# Fitting a two-helix binder to a phosphohydrolase surface

The site on this metal-dependent phosphohydrolase from Micromonospora poses two chemical problems at once. One part exposes hydrophobic side chains that need covering, and the other presents a cluster of arginines that invites negative charge. A 66-residue minibinder meets the first mainly with helix 1 and the second with helix 2. No design here was made or tested: structures and binding effects alike are computed.

Target sequence: MTIGQHVPAPSQDVIVAALLHDAPEFAPAEPDVYQALTAAYGIEVARIIAVLQAEHRSLDEPDPPIHVDDQPVLLASTADKIVALTSLLRRAQSTGNASDFFDRRPVLRGLLPYFRAFQRAAHPRVPASMSAHLDAALTPLERATACAQGAGAR

Starting binder: MTTAEIIKQAAKLRVVLKQLNEAKVKREFEENPTSELAVALEDAKAEVPDTKELVAAIYKHLDENS

Predicted structure:
Amino acid sequence: MTIGQHVPAPSQDVIVAALLHDAPEFAPAEPDVYQALTAAYGIEVARIIAVLQAEHRSLDEPDPPIHVDDQPVLLASTADKIVALTSLLRRAQSTGNASDFFDRRPVLRGLLPYFRAFQRAAHPRVPASMSAHLDAALTPLERATACAQGAGAR
Amino acid sequence: MTTAEIIKQAAKLRVVLKQLNEAKVKREFEENPTSELAVALEDAKAEVPDTKELVAAIYKHLDENS
Repeated sequence: MTIGQHVPAPSQDVIVAALLHDAPEFAPAEPDVYQALTAAYGIEVARIIAVLQAEHRSLDEPDPPIHVDDQPVLLASTADKIVALTSLLRRAQSTGNASDFFDRRPVLRGLLPYFRAFQRAAHPRVPASMSAHLDAALTPLERATACAQGAGAR
Repeated sequence: MTTAEIIKQAAKLRVVLKQLNEAKVKREFEENPTSELAVALEDAKAEVPDTKELVAAIYKHLDENS
């Protein structure tokens, strides 16, 4: 065993669900979009997307749930967060002032503790490289926001 | 369809979905041009992906763990 990890790699269903998790947001009738997703990609893709949509809706709550026992959802959500946070880091760094970037995005800044809690919960349950990439994206984003929060929030 | 064809199809659809989101946010900004919606539009534009980059990133993680 060259890697030493036995955590399952993302399936085709997980990859498709991660790519298309926003699809229900653009349908005029949610039952119709889940029928179309099921017909095109199968019931498991549609199921993962439904759970991801519920996860996104829960982000308004103080302690959003993290679905640690639903492995396909956990993998899809991790992949989505890696892509999103890596892009945000690149964009924040390109401004030359990452703190200002986050000052303009207070909702996103407020979600960083959730993203860290997610990374910690996912760490023993996703491939090590995925957890490492999520951590690598989060660390500099957290540092960039710490200056904005250091006056009293910590 | 093969796995690669299915993933490429899904990646193309993702581009369309992100383009639809950008159009929606642009209409919202044009109706109410606040600084918050200007930032939201900036973000929506940045989220329209290069499908090759997204698919390659997914496969890179798979290769590192196989």

Residues belong to the binder unless marked as the target's. Each mutant is built on and compared with the parent, the best design so far, and its mutations carry forward only if it becomes the new parent.

## Helix 1 and the target's Phe26 and Leu19

The first mutant changes asparagine 21 to serine and glutamate 53 to proline. Asn21 rests against target Phe26, and Glu53 forms a salt bridge with target Arg90. Predicted affinity stays about level, so the starting design remains the parent. Serine still reaches Phe26, while proline gives up the bridge and only grazes target Val83. The bridge may matter little, though a new contact between His61 and target Ser129 could mask a cost.

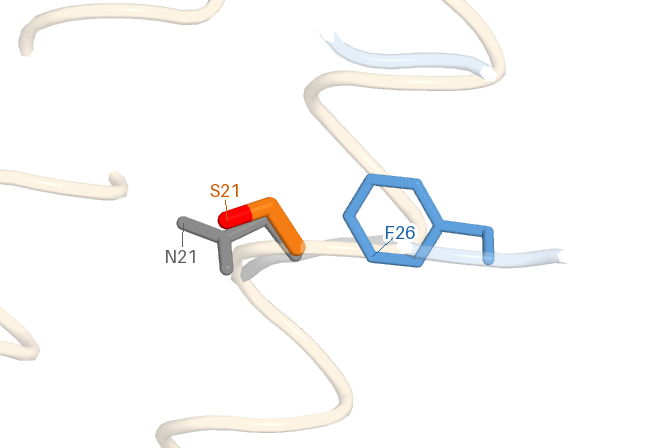
Asparagine 21 to serine beside target Phe26, with the old side chain gray, the new one orange and target residues blue. The close-ups each come from a single predicted structure, whose polar contacts are dashed; the description keeps to bonds found in a majority of the models.

Next come alanine 11 to leucine and lysine 24 to arginine. Ala11 hardly reaches target Leu19, and Lys24 has no stable partner. Together the mutations strongly favor predicted binding, and this mutant becomes the parent. Leu11 lies against Leu19, while Arg24 pairs with target Glu25 and leans on target Phe26. The binder also shifts, and Asp50 gains a hydrogen bond to target Ser87. Either side chain, or the new seating, could account for the gain.

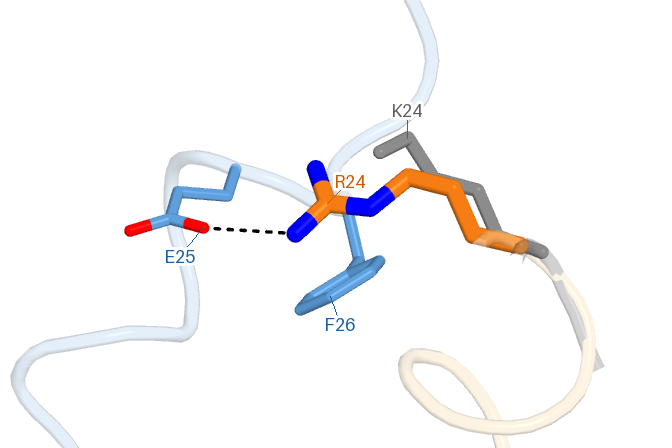
Lysine 24 to arginine, with target Glu25 and Phe26.

Arginine 14 to lysine is paired with aspartate 43 to asparagine. Arg14 lies on target Leu19, hydrogen-bonds to the backbone of target Ala18 and Leu19, and pairs with target Asp80; Asp43 bridges target Arg91 and Arg105. The computed effect is to reduce binding sharply. Lysine retains only the Leu19 contacts, and asparagine only a hydrogen bond to Arg105. Losing arginine's several hydrogen-bond donors, aspartate's charge, or both is the likely cost.

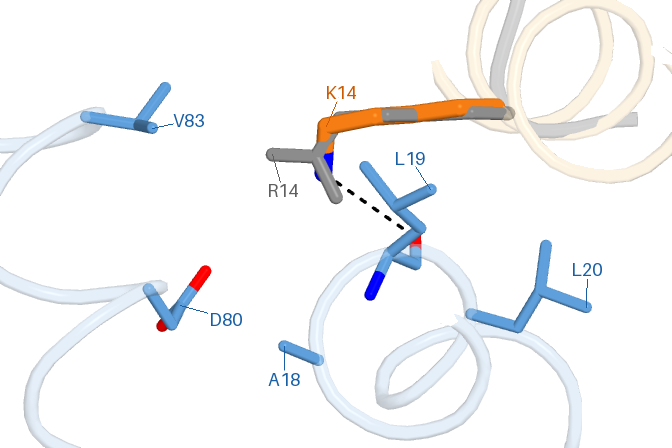
Arginine 14 to lysine, with target Ala18, Leu19 and Asp80.

Another mutant takes leucine 13 to aspartate and lysine 18 to phenylalanine. Leu13 sits on target Leu20, and Lys18 now only brushes target Asp22. The predicted verdict is improved binding, and both mutations enter the parent. Asp13 still touches Leu20 and hydrogen-bonds to target Tyr41, which Ala10 now also contacts. Phe18 settles against target Phe26. A polar partner for the tyrosine and aromatic cover for the phenylalanine are both plausible benefits.

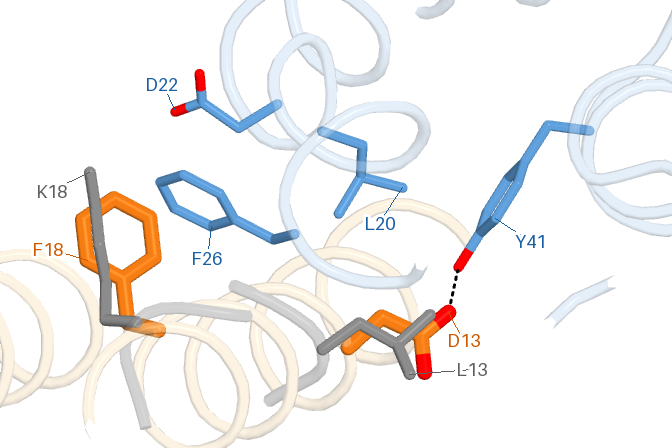
Leucine 13 to aspartate and lysine 18 to phenylalanine, with target Leu20, Asp22, Phe26 and Tyr41.

Now glutamine 9 goes to threonine and leucine 11 back to alanine. Gln9 skims target Tyr41, and Leu11 covers target Leu19. The pair is predicted to be inconsequential, and the parent stays. Thr9 is just as peripheral, and Ala11 scarcely reaches Leu19, so leucine's extra bulk seems dispensable in this background.

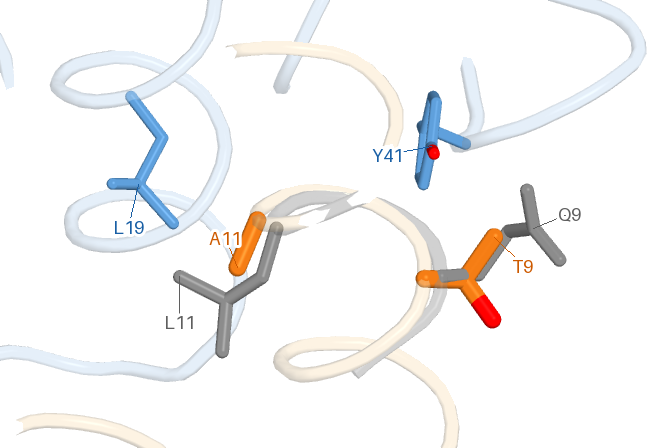
Leucine 11 to alanine and glutamine 9 to threonine, with target Leu19 and Tyr41.

## The hydrophobic patch and the arginine cluster

Asparagine 21 to threonine comes with alanine 46 to serine. Asn21 contacts target Phe26, and Ala46 lies against target Arg91. The mutant's modelled hold is much looser than the parent's. Thr21 still meets Phe26, but Phe18 no longer does, and Ser46 nearly loses Arg91. Threonine's branch may disturb the aromatic contact, or serine may be too polar to lie along the arginine's carbon chain.

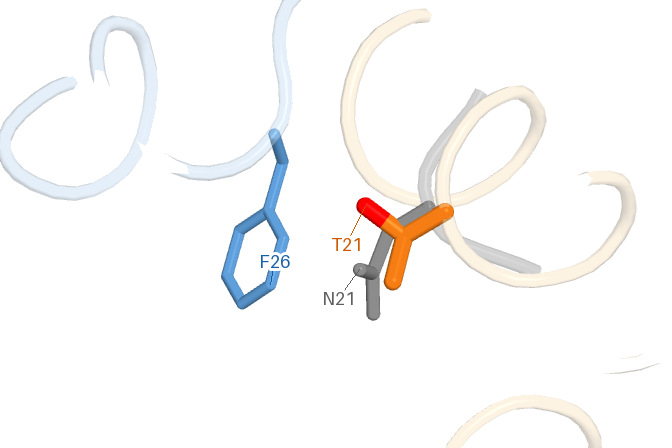
Asparagine 21 to threonine, with target Phe26.

Consider alanine 10 to valine with arginine 24 to tyrosine. Ala10 nestles among target Val16, Leu20 and Tyr41, with a backbone hydrogen bond to the tyrosine; Arg24 now rests on target Pro28. Predicted affinity falls steeply. Valine adds contact with target Leu19 but lacks the hydrogen bond, and Tyr24 finds no lasting partner. A larger residue at 10 may prop the helices apart even as it touches more.

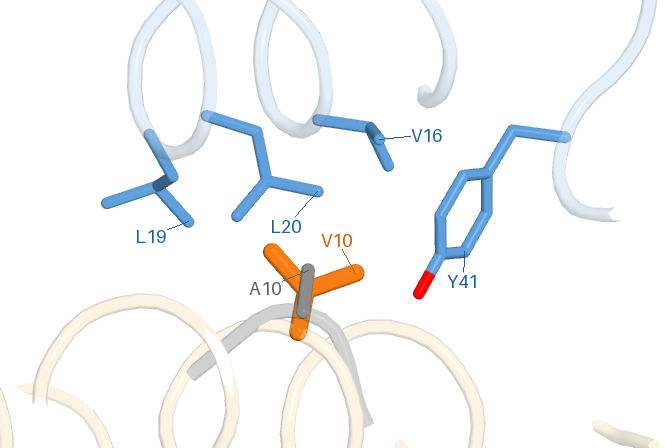
Alanine 10 to valine, with target Val16, Leu19, Leu20 and Tyr41.

The following mutant changes leucine 11 to glutamate and aspartate 43 to glutamate. Leu11 touches target Leu19, and Asp43 pairs with target Arg91 and Arg105. These mutations strongly disfavor predicted binding. Glu43 keeps both bridges, but the binder moves and Asp50 loses its bonds to target Ser87 and Arg90. Glu11 puts a charge against Leu19, which is probably costly, and the longer acid at 43 may also displace helix 2.

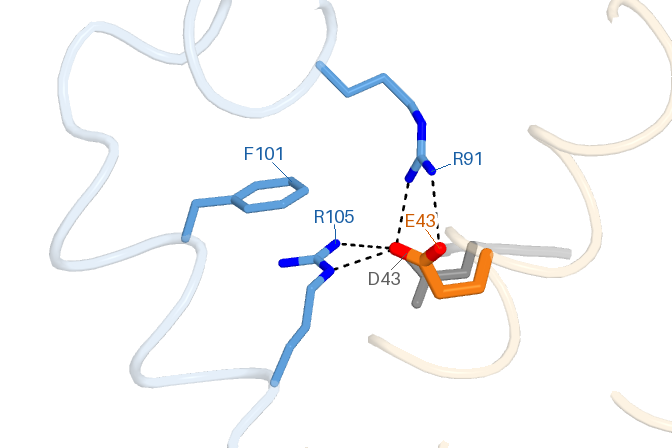
Aspartate 43 to glutamate, with target Arg91, Phe101 and Arg105.

Asparagine 21 to tyrosine is tried with glutamate 53 to aspartate. Asn21 borders target Phe26, while Glu53 now makes only glancing contact with target Arg90. In the model, this reduces binding. Tyr21 meets Phe26 and Asp53 bridges Arg90, but the binder shifts. The contacts look favorable and do not explain the loss.

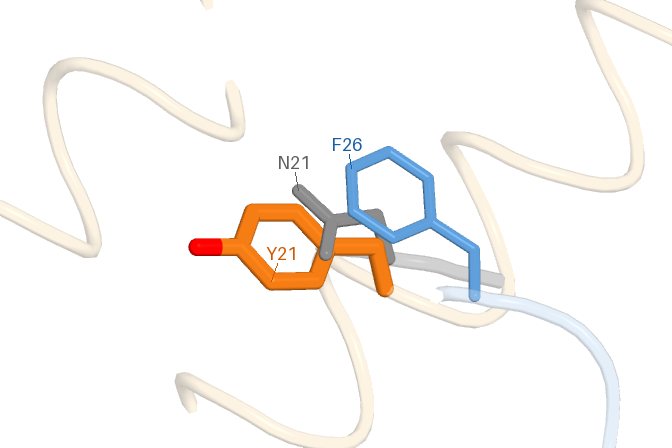
Asparagine 21 to tyrosine, with target Phe26.

Then arginine 14 goes to phenylalanine and aspartate 43 to glutamate. Arg14 lies on target Leu19 and bonds to its backbone; Asp43 bridges target Arg91 and Arg105. The computed verdict is greatly reduced binding. Phenylalanine covers Leu19 but cannot donate a hydrogen bond, and Glu43 engages only Arg105. Both positions appear demanding, although neither is changed alone.

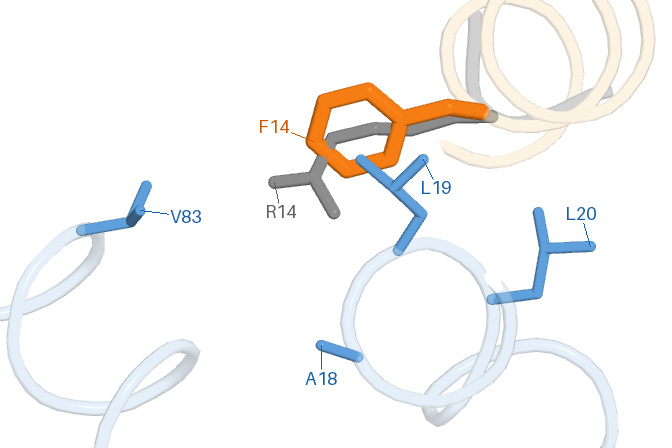
Arginine 14 to phenylalanine, with target Ala18, Leu19, Leu20 and Val83.

## The edges of the interface

Near the amino terminus, threonine 3 becomes alanine and glutamine 9 becomes lysine. Thr3 touches and hydrogen-bonds to target Gln12, and Gln9 lies at the fringe of target Tyr41. The predicted effect is negligible, leaving the parent in place. Ala3 all but releases Gln12, while Lys9 lies along Tyr41 and bonds to it. Either the changes offset each other or neither matters much.

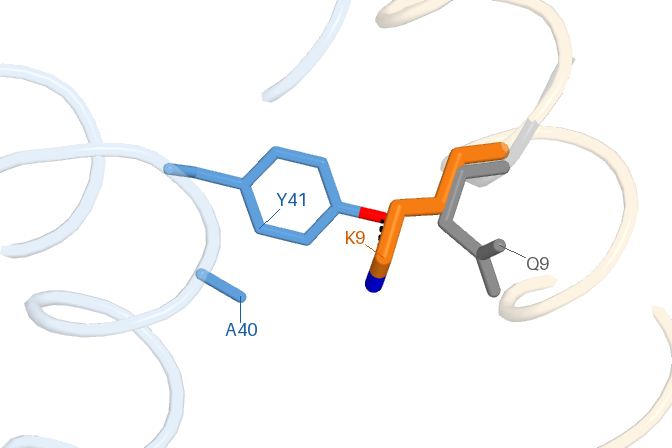
Glutamine 9 to lysine, with target Ala40 and Tyr41.

Leucine 11 to tyrosine accompanies phenylalanine 18 back to lysine. The old residues cover target Leu19 and Phe26, respectively. The predicted hold on the target is looser. Tyr11 keeps the Leu19 contact, while Lys18 leaves Phe26 for a salt bridge with target Asp22. An exposed ion pair may be poor compensation for aromatic packing, though the tyrosine could share the blame.

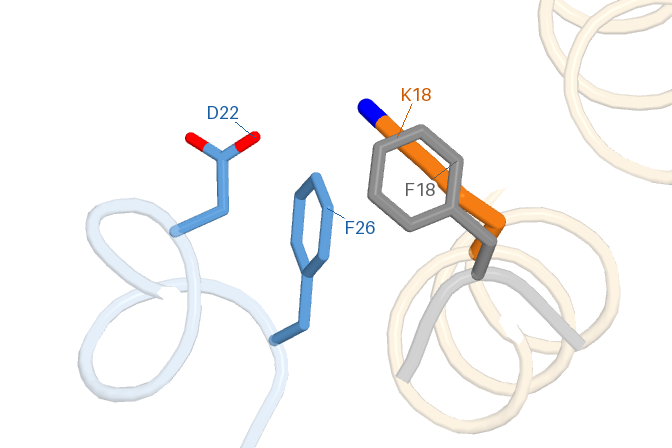
Phenylalanine 18 to lysine, with target Asp22 and Phe26.

The next mutant carries arginine 24 to lysine and aspartate 50 to asparagine. Arg24 touches target Pro28; Asp50 hydrogen-bonds to target Ser87 and pairs with target Arg90 and Arg91. Predicted affinity is about on par with the parent, which is kept. Lys24 still reaches Pro28, and Asn50 preserves the Ser87 bond without either bridge. Charge at 50 therefore seems optional.

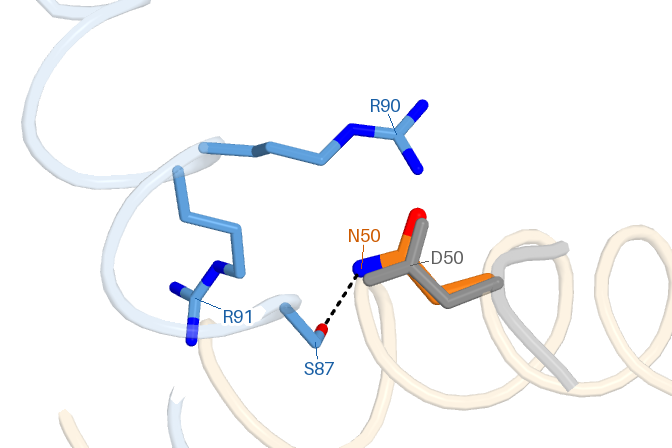
Aspartate 50 to asparagine, with target Ser87, Arg90 and Arg91.

## Helix 1 against the target's Val16, Leu20 and Tyr41

Threonine 3 to tyrosine is combined with alanine 10 to isoleucine. Thr3 bonds to target Gln12, and Ala10 sits among target Val16, Leu20 and Tyr41. The combination weighs heavily against predicted binding. Both new residues touch the target, but both hydrogen bonds, to Gln12 and Tyr41, disappear, and Ile6 loses contact with those same residues. As with valine, crowding at 10 is a reasonable inference.

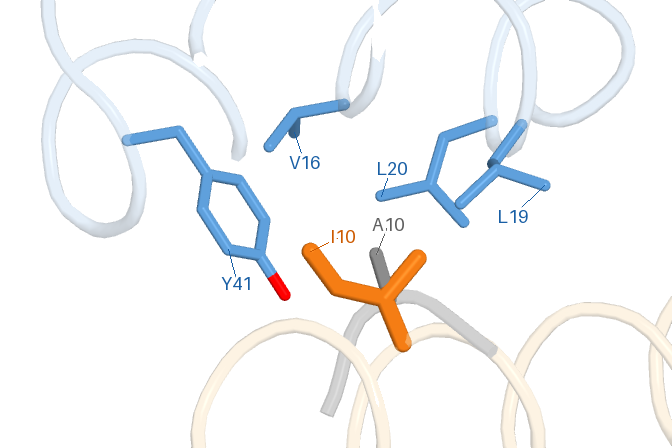
Alanine 10 to isoleucine, with target Val16, Leu19, Leu20 and Tyr41.

Alanine 10 to proline comes with leucine 17 to tyrosine. Ala10 holds its backbone bond to target Tyr41, and Leu17 spans target Leu20, Ala23 and Phe26. Computed binding drops markedly. Tyr17 keeps leucine's partners, but neither Pro10 nor Asp13 bonds to Tyr41. Proline is bulkier than alanine and lacks the amide hydrogen a helix needs, so it may both crowd and distort this stretch.

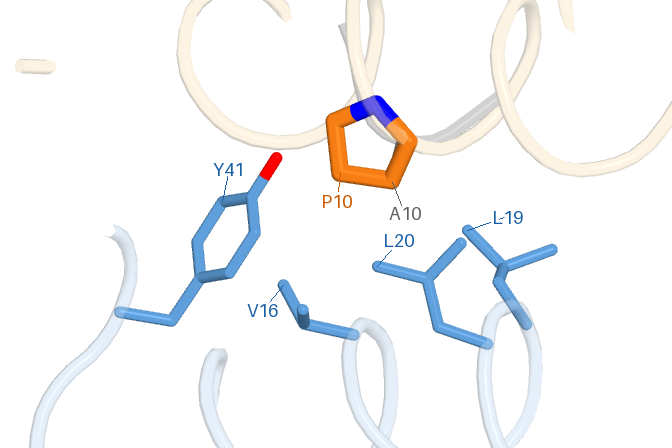
Alanine 10 to proline, with target Val16, Leu19, Leu20 and Tyr41.

Alanine 10 to valine returns, now with glutamate 42 to glutamine. Ala10 fits against target Val16, Leu20 and Tyr41, and Glu42 bridges target Arg104 and Arg105. The predicted verdict is much weaker binding. Val10 again lacks the Tyr41 bond, and Gln42 keeps only a hydrogen bond to Arg105. The recurring losses point toward position 10, leaving the worth of the charge at 42 unresolved.

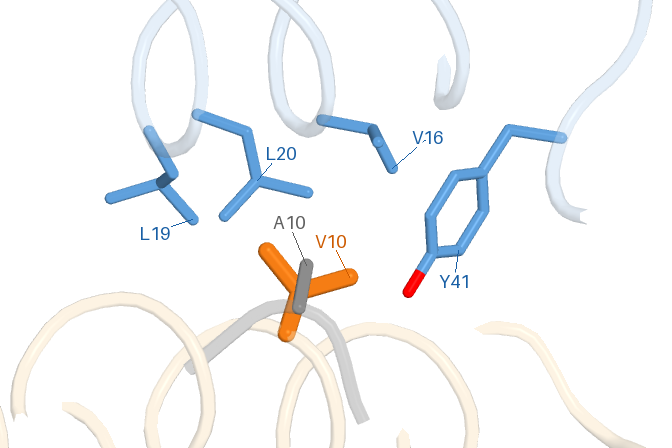
Alanine 10 to valine, with target Val16, Leu19, Leu20 and Tyr41.

## The two ends of helix 1

Threonine 3 to isoleucine is paired with phenylalanine 18 to methionine. Thr3 hydrogen-bonds to target Gln12, and Phe18 lies on target Phe26. The mutant is predicted to be detrimental. Ile3 touches Gln12 without bonding, and Met18 still reaches Phe26. Since Ala3 was tolerated alongside Lys9, a flexible chain replacing the ring at 18 is a plausible cause, though isoleucine's bulk is not excluded.

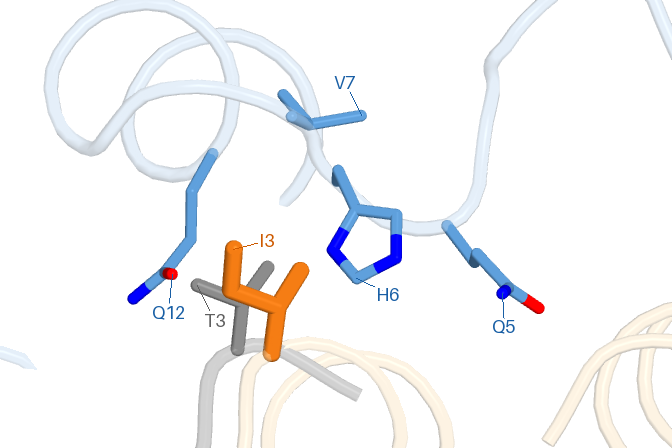
Threonine 3 to isoleucine, with target Gln5, His6, Val7 and Gln12.

Phenylalanine 18 to tyrosine goes with glutamate 53 to arginine. Phe18 covers target Phe26, and Glu53 only grazes target Arg90. The modelled hold is neither clearly firmer nor looser, so the parent stands. Tyr18 keeps the ring contact and adds a hydrogen bond to target Asp22, while Arg53 brings a like charge near Arg90. An aromatic ring seems sufficient at 18, though a gain there could be cancelled by repulsion at 53.

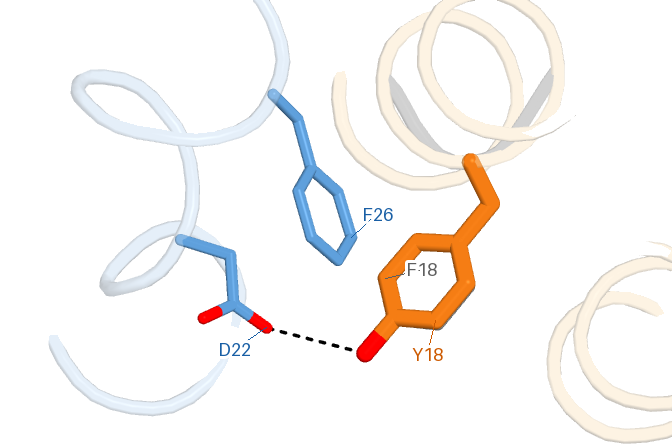
Phenylalanine 18 to tyrosine, with target Asp22 and Phe26.

Leucine 17 to isoleucine is joined by arginine 24 to alanine. Leu17 contacts target Leu20, Ala23 and Phe26, and Arg24 contacts target Pro28. Predicted affinity is essentially unchanged, and so is the parent. Ile17 retains those partners and adds target Asp22, while Ala24 has no consistent contact. A similar hydrophobic residue apparently serves at 17, and a long side chain at 24 seems unnecessary here.

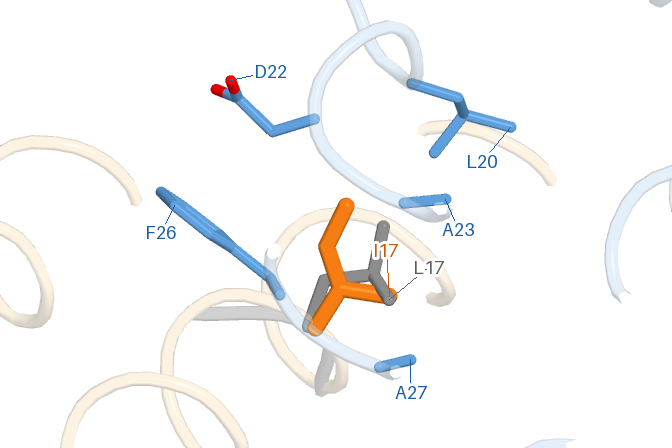
Leucine 17 to isoleucine, with target Leu20, Asp22, Ala23 and Phe26.

## What this target favors

The best design carries alanine 11 to leucine, leucine 13 to aspartate, lysine 18 to phenylalanine and lysine 24 to arginine. It is predicted to bind far better than the start, with a confidently modelled interface.

Final binder: MTTAEIIKQALKDRVVLFQLNEARVKREFEENPTSELAVALEDAKAEVPDTKELVAAIYKHLDENS

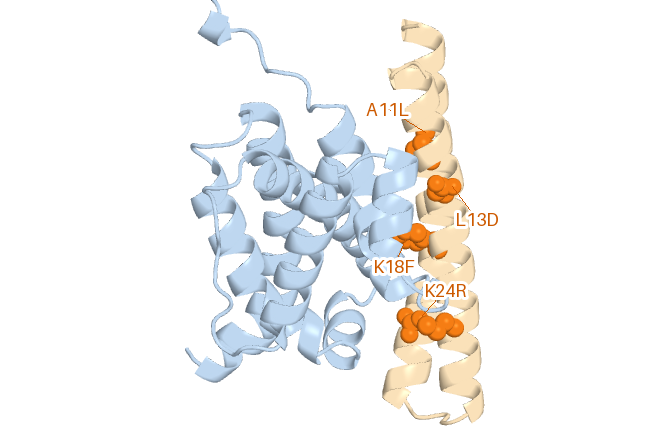
The final complex, with the target pale blue, the binder pale orange and the side chains that differ from the start as orange spheres.

Because the mutations came in pairs, preferences at single positions remain inferences. On helix 1, the predictions favor a small alanine at 10, with Asp13 nearby to hydrogen-bond to target Tyr41. They favor arginine at 14 to reach the backbone of target Leu19, leucine or isoleucine at 17, and an aromatic ring at 18 against target Phe26. On helix 2, they favor keeping Glu42, Asp43 and Ala46 against the target's arginines, and a hydrogen-bonding partner at 50 for target Ser87.

Positions 9, 24 and 53 appear more forgiving, and either alanine or leucine serves at 11. The predictions argue against bulk or proline at 10, an acid or tyrosine at 11, branched or large residues at 21, and any trade of Arg14 or Asp43 for a near relative. They favor a close fit over simply adding contacts.